Tuning a nanobody against a PaaI family thioesterase

The target, a PaaI family thioesterase from Negativicutes: MEDWPAFIKDHFSTLPFFQFMEATVVHTARGQATIKLPMKPEYSNTYGIVHGGVVTALVDMAAGVALRTLKVRIVTVEVSTNYFEPVALDEELTAEARLVQEGRKILHADVQVFTREGKLVARGKTIYYIRGEDSAEYYGGPVK

The starting nanobody: EVQLVESGGGLVQAGGSLRLSCVASGIDISYDVLAWYRQPPGNERDWVATISLQVTGYADSVKGRFTVSRDNAKNTLYLQMNSLEPEDTATYYCWDFEEDIWGQGTLVTVSS

A model of the two together, with the target as the first chain:
């Protein structure tokens, strides 16, 4: 039996954006993913806290990994993020994503975002469109 | 009706232990983000602990002394509180993030 969620966990690093952000996939299961993302000084907004766009990017990344465990190719339709707390520049965020609605062509996933301590700081609701079946051949070396 | 009901509070000597329970009805909390907060007399609610599918977290003031857990078969969230200090005196509330509902609270009083 192929363990597709484990394959996704091990191979997401071939994606240039994940490498750029230094994102780590720490857990996968069918329709689930947990991602850790260290904050960097470059993420600062004008007030010296993490730019909201970074948190939204994490939401999209985590949902995308979670949904890829269904062995489908997907594209983002919508990402909505609610911010509850400011994020410090020395923080490491953990995003926990799960599939909440599986349609024939449309997938919905929810994402919760926690500080290193485990305090909830944001949530996301996401919608993706299924383009077809996925396979290991799509997960090669560095993208050129 | 969707409800969270806390229990297990009471008067305890410093150094003692208590276990709080939060029973949910009208919803299934198995996959929810759940948290404990506490409100010391005359103060605002402070975050204490969080539990989700893969995340467990604690405020620094309680780390190592408190343990959050849940029993999905009983639809119940727990907070095991050990090595209690007078500063832990507060009304403790459980919170279901998904439903944005709070329990009514259970009072913990820790005497010197």

The site is a stretch of the target's strands, carrying Glu96, Gln112, Phe114 and Arg123, plus loop residues Phe84 and Glu117 to Leu120. The nanobody meets it with all three CDR loops and some framework. Numbering runs sequentially along each chain, with no antibody scheme.

All structures and binding effects here are computed, and none has been tested experimentally. Each round mutates the nanobody and compares the result with the best design so far.

Q: What's the likely effect of tyrosine in place of Ser52, arginine in place of Gln54 and histidine in place of Tyr58?

A: Likely a loss in binding. The original CDR2 residues hydrogen-bond to the target's Glu96 and Glu117. The variant has no reliable pose, though tyrosine may be too bulky for serine's spot.

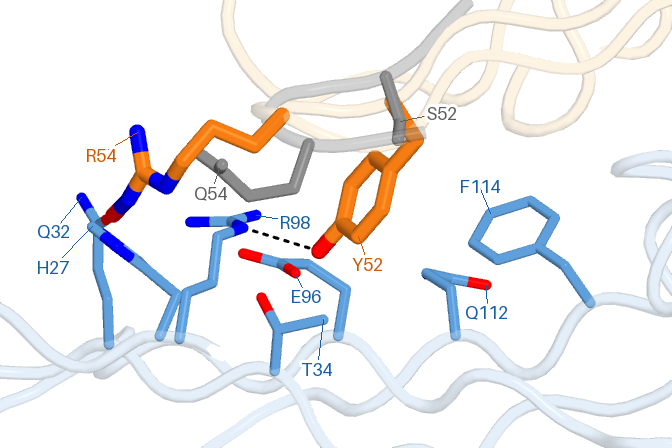
Tyr52 and Arg54 near the target's Glu96 and His27, with old side chains gray, new ones orange and target residues blue. These views use one predicted model apiece and draw its polar contacts as dashes; the description keeps to bonds found in a majority of the models.

Q: In the model, do threonine in place of Tyr31, tryptophan in place of Tyr58 and glycine in place of Glu98 tighten or loosen the complex?

A: Neither; the modelled complex is about as tight. Trp58 keeps the backbone hydrogen bond to the target's Glu117. Losing a faint touch on its Arg98 and a like-charge approach to its Asp110 makes little net difference, so the starting design stays.

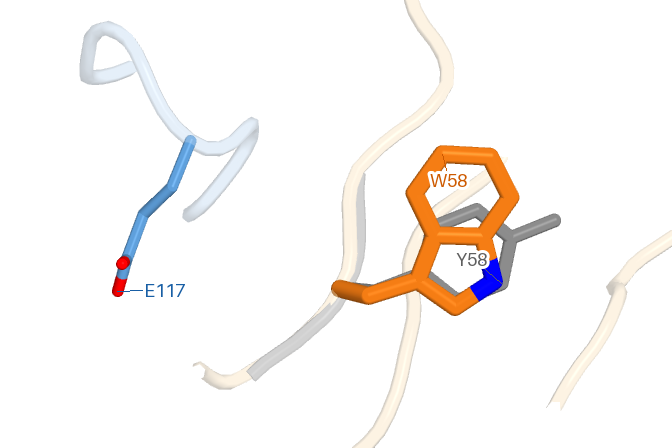
Tryptophan in place of Tyr58, beside the target's Glu117.

Q: Do leucine in place of Val55, valine in place of Gly57 and leucine in place of Phe97 make a weaker binder?

A: Yes, a weaker one is predicted. Val55 rests on the target's Phe114, Gly57 skims its Glu117 and Gly118, and Phe97 covers its Phe84, Gln112, Leu120 and Arg123. The replacements are hydrophobic but differently shaped, and no convincing pose emerges.

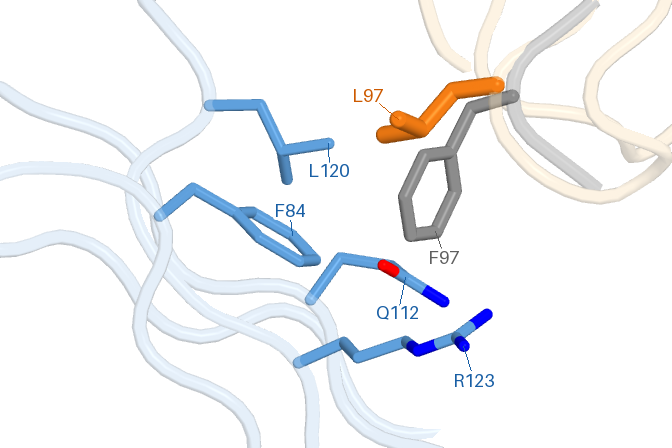
Leu97, overlaid on the earlier pose, near the target's Phe84 and Leu120.

Q: With alanine in place of Val33, isoleucine in place of Leu53 and isoleucine in place of Phe97, is this a better binder?

A: Yes, far better in the model, and all three carry forward. In CDR3, Ile97 packs against the target's Gln112 and Leu120 and adds a backbone hydrogen bond to its Arg123. Ala33 in CDR1 touches more lightly, and Ile53 loses a backbone bond to the target's Glu96. Elsewhere, the nanobody's Asp32 gains a salt bridge to the target's Arg98, and its Asp100 reaches the target's Arg123. Smaller side chains at 33 and 97 may let the surfaces settle closer.

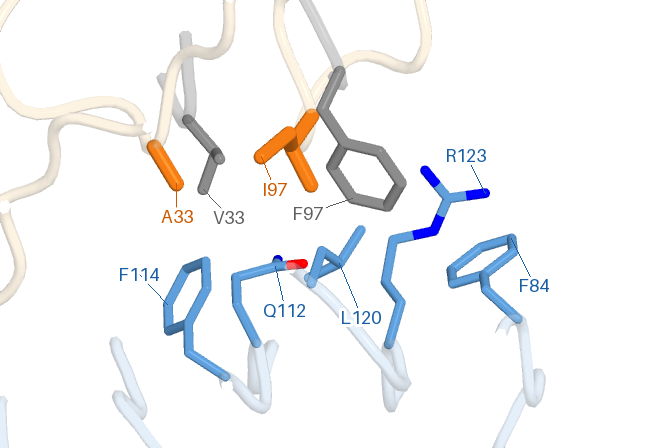
Ile97 and Ala33 with the target's Gln112, Phe114, Leu120 and Arg123.

Q: Is the variant with arginine in place of Ser52, leucine in place of Ile53 and aspartate in place of Tyr58 a poorer binder?

A: Yes, much poorer by prediction, with no dependable pose. Arginine could pair with the target's Glu96 but may not fit where serine does. Aspartate also brings negative charge near the target's Glu117.

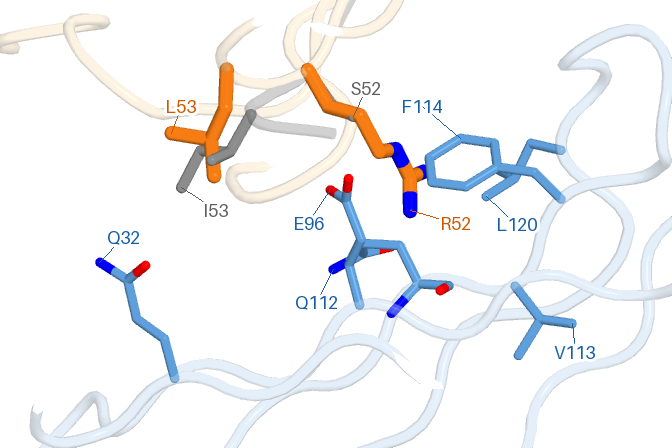
Arg52 and Leu53, overlaid on the earlier pose, near the target's Glu96 and Phe114.

Q: With glycine in place of Ser52, leucine in place of Ile53 and arginine in place of Gln54, does the nanobody bind more or less avidly?

A: Much less avidly, the model suggests, and it cannot place the nanobody with confidence. Glycine lacks the hydroxyl that bonds to the target's Glu96, while arginine may disturb Gln54's fit against the target's His27 and Thr34.

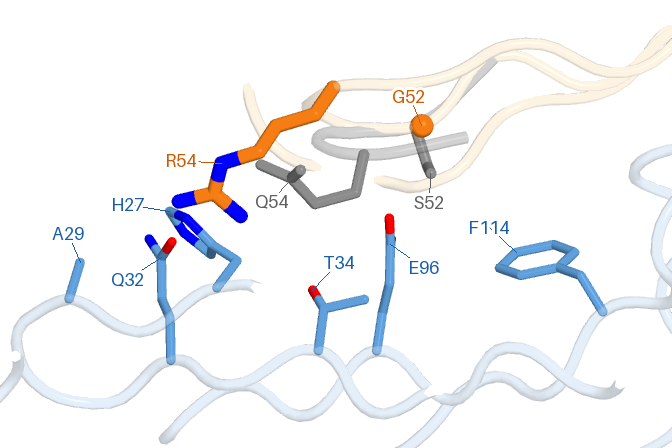
Arg54 and Gly52, overlaid on the earlier pose, near the target's His27, Thr34 and Glu96.

Q: What should we expect from phenylalanine in place of Gly57, tryptophan in place of Tyr58 and lysine in place of Asp100?

A: Likely a large loss in binding. Asp100 forms a salt bridge with the target's Arg123, which lysine would repel, and phenylalanine may crowd the target's loop at Gly118. Without a trustworthy pose, both explanations are inferences.

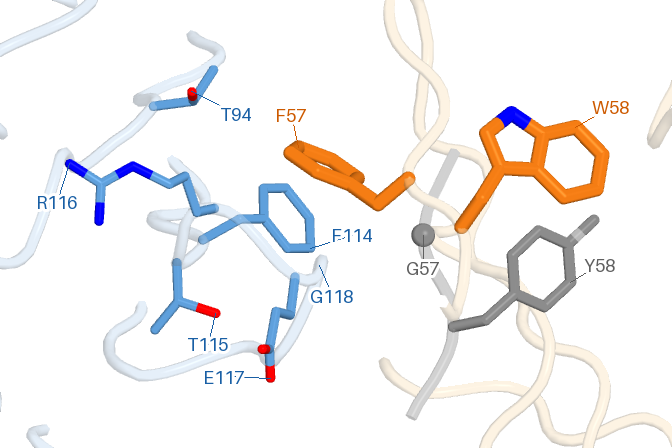
Phe57 and Trp58 near the target's Glu117 and Gly118.

Q: On the best design so far, do threonine in place of Tyr31, tryptophan in place of Tyr58 and glycine in place of Glu98 tighten or loosen the complex?

A: They tighten the modelled complex and are kept. Gly98 gives up glutamate's salt bridge to the target's Arg98 but makes a backbone hydrogen bond to its Lys125. Thr31 grazes the target's Arg98, and Trp58 loses its bond to the target's Glu117. These contacts don't clearly explain the gain, but the same trio was neutral earlier, so background matters.

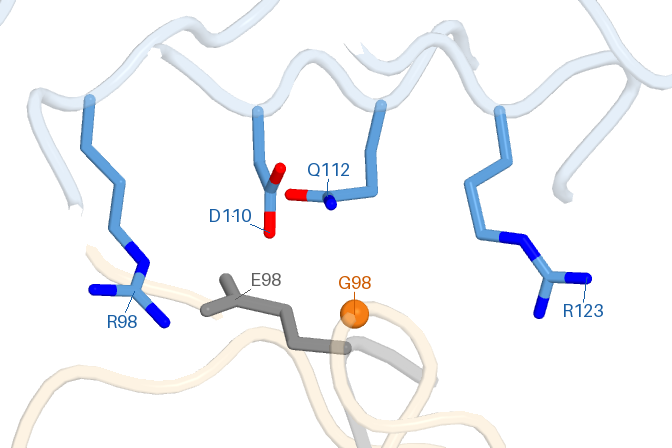
Glycine in place of Glu98, near the target's Arg98, Asp110 and Arg123.

Q: Would threonine in place of Ile53, methionine in place of Gly57 and proline in place of Ile97 weaken binding?

A: Yes, the predicted drop is steep, and no pose is convincing. Proline lacks a backbone NH and restricts the chain, which could upset Ile97's hydrogen bond to the target's Arg123. Methionine adds bulk beside the target's Gly118.

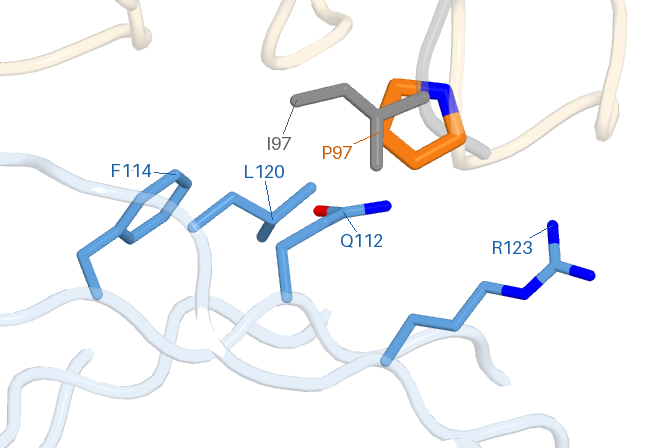
Proline in place of Ile97, near the target's Leu120 and Arg123.

Q: Do phenylalanine in place of Thr31, threonine in place of Ser52 and serine in place of Asp100 beat the best design so far?

A: No, the model makes this a far poorer binder. Phe31 only brushes the target, while Thr52 keeps the bond to the target's Glu96 and adds packing on its Phe114. Ser100 reduces the salt bridge with the target's Arg123 to a hydrogen bond, a plausible cost, though the extra methyl at 52 could also strain the fit.

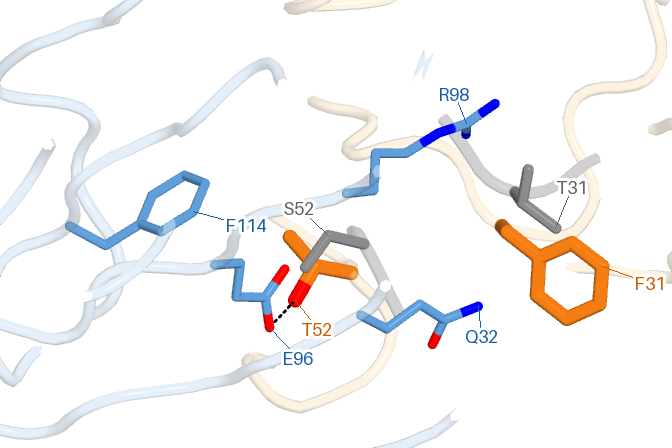
Thr52 and Phe31 with the target's Glu96, Arg98 and Phe114.

Q: Do phenylalanine in place of Thr50, alanine in place of Ser52 and threonine in place of Ile97 give a poorer binder?

A: Yes, far poorer as computed, with the pose uncertain. Thr50 in CDR2 packs on the target's Phe114 and hydrogen-bonds to its Gly118 backbone. Phenylalanine and alanine remove the hydroxyls at 50 and 52, while Thr97 puts one beside the target's hydrophobic Leu120.

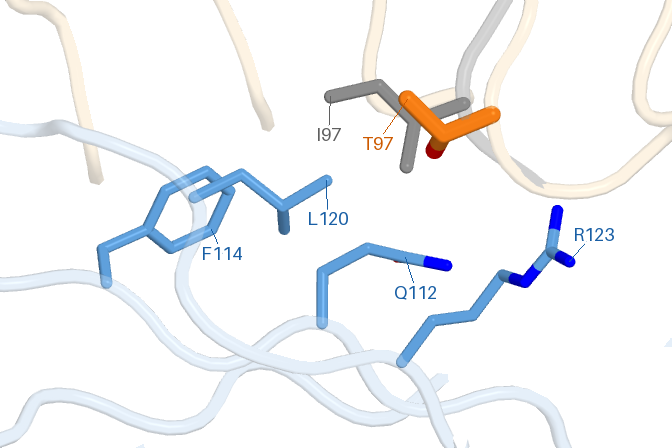
Threonine in place of Ile97, near the target's Gln112 and Leu120.

Q: With asparagine in place of Thr50, isoleucine in place of Ser52 and threonine in place of Ile97, is binding more or less avid?

A: Much less avid, by prediction, and again without a reliable pose. Asparagine can hydrogen-bond but lacks threonine's methyl for packing near the target's Phe114. Isoleucine offers no bond to the target's Glu96, and Thr97 trims the hydrophobic surface.

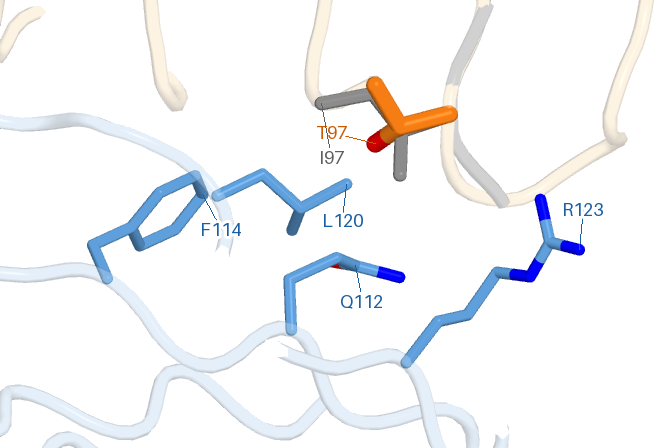
Thr97, overlaid on the earlier pose, near the target's Leu120 and Arg123.

Q: What's the likely effect of tyrosine in place of Asp32, valine in place of Ile97 and leucine in place of Asp100?

A: Likely a loss in binding. Tyr32 hydrogen-bonds to the target's Arg98, and Val97 and Leu100 both reach its Phe84. But the salt bridges to the target's Arg98 and Arg123 disappear, as does the backbone bond from position 97. The added packing apparently fails to compensate.

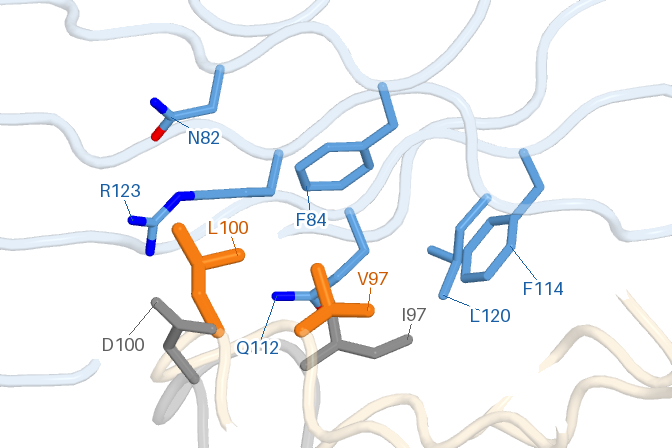
Val97 and Leu100 with the target's Phe84, Leu120 and Arg123.

Q: Do asparagine in place of Asp32, proline in place of Ile53 and tyrosine in place of Trp58 tighten or loosen the modelled complex?

A: They tighten it, and all three are kept. Pro53 packs on the target's Glu96, which isoleucine only grazed, and may stiffen CDR2. Tyr58, like tryptophan, just skims the target's Glu117. Asn32 gives up the salt bridge to the target's Arg98, so that pairing looks dispensable.

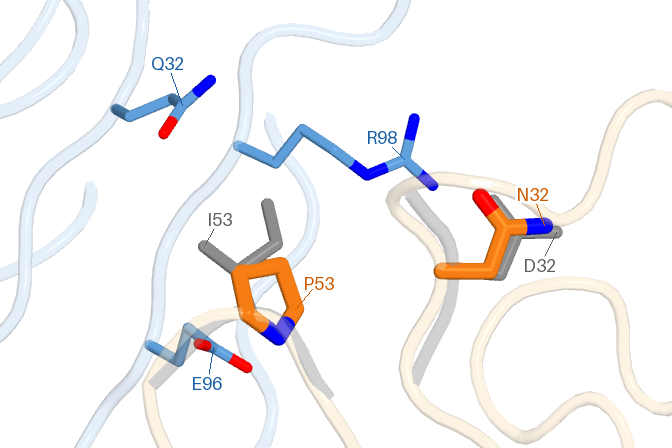
Pro53 and Asn32 with the target's Gln32, Glu96 and Arg98.

Q: Is the nanobody weaker with histidine in place of Ala33, glutamine in place of Trp95 and leucine in place of Ile97?

A: Yes, much weaker in the model. His33 adds hydrogen bonds to the target's Glu96 and Gln112, but Gln95 loses tryptophan's packing on the target's Phe84 and Leu120. Leu97 drops the backbone bond to the target's Arg123, and Pro53 and Gly98 lose their contacts too. Histidine's bulk may shift the whole fit.

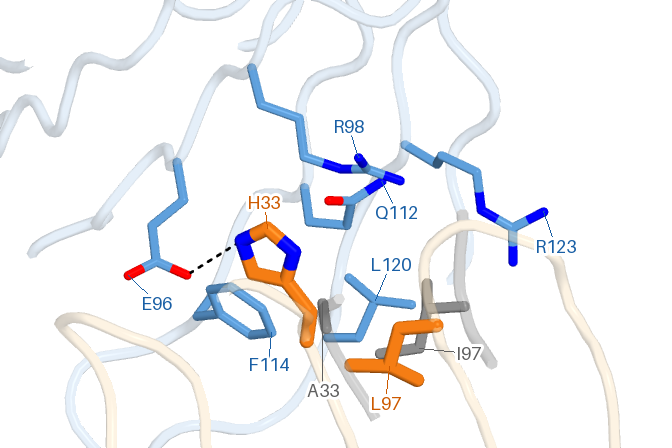
His33 and Leu97 with the target's Glu96, Gln112, Phe114 and Leu120.

Q: Do leucine in place of Ser52, alanine in place of Gly57 and threonine in place of Ile97 make a better binder?

A: No, a far poorer one is predicted, with no clear pose. The hydroxyl facing the target's Glu96 goes, and a polar group arrives beside its Leu120. Even alanine might crowd the target's Gly118, though this round cannot isolate that.

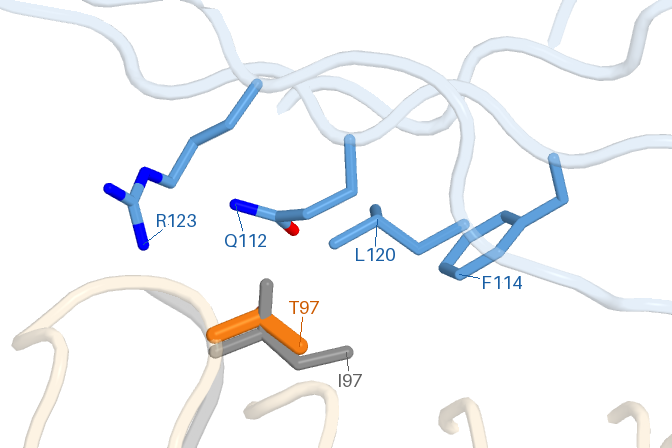
Thr97, overlaid on the earlier pose, among the target's Gln112, Phe114 and Leu120.

Q: Is the variant with methionine in place of Thr31, asparagine in place of Ala33 and arginine in place of Gly57 a poorer binder?

A: Yes, much poorer by the model's estimate, and its placement is uncertain. All three enlarge residues that lie beside the target's Arg98, Gln112 and Gly118, respectively, so crowding is a reasonable guess.

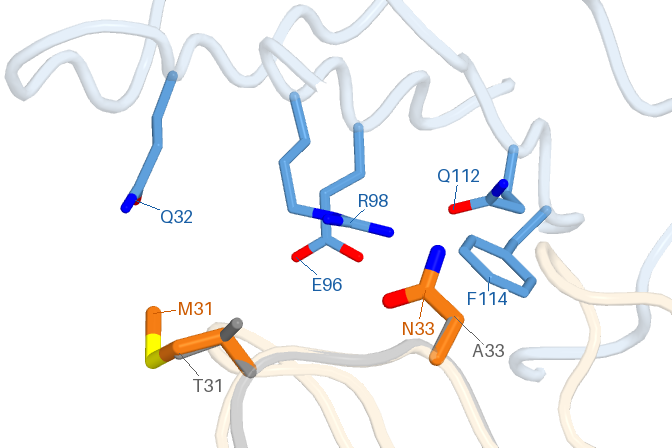
Asn33 and Met31, overlaid on the earlier pose, near the target's Arg98 and Gln112.

The best design overall comes from round 14: EVQLVESGGGLVQAGGSLRLSCVASGIDISTNALAWYRQPPGNERDWVATISPQVTGYADSVKGRFTVSRDNAKNTLYLQMNSLEPEDTATYYCWDIGEDIWGQGTLVTVSS

It carries Thr31, Asn32, Ala33, Pro53, Ile97 and Gly98. It is predicted to bind far better than the start, with moderate confidence in the interface.

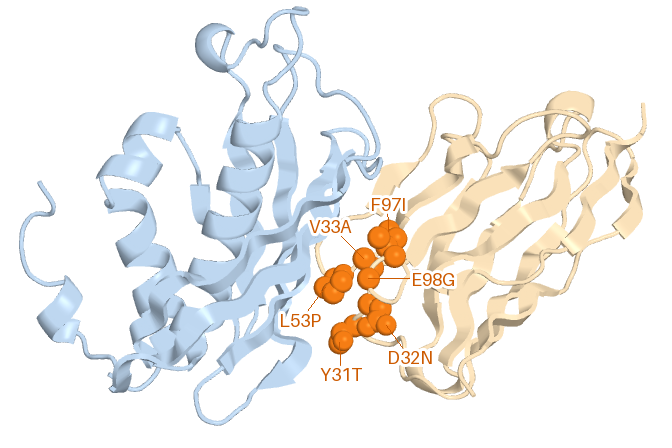
The final complex, target pale blue and nanobody pale orange, with side chains that differ from the start as orange spheres.

So what does this target want? Mutations came in groups, so single positions are judged by inference. The predictions favor a compact CDR2, with Thr50 and Val55 on the target's Phe114, and Ser52, Pro53 and the Gln54 backbone at its Glu96. Framework Trp47 rests on the target's Glu117 to Lys119. In CDR3, they favor hydrophobic Trp95 and Ile97 over the target's Leu120, flexible Gly98 at its Lys125 and acidic Asp100 facing its Arg123. In CDR1, small Ala33 suits the target's Gln112.

The predictions argue against enlarging Ala33, making position 97 polar or removing the charge at 100. Every variant that replaced Ser52 or Gly57 also fared worse, so both look best left alone.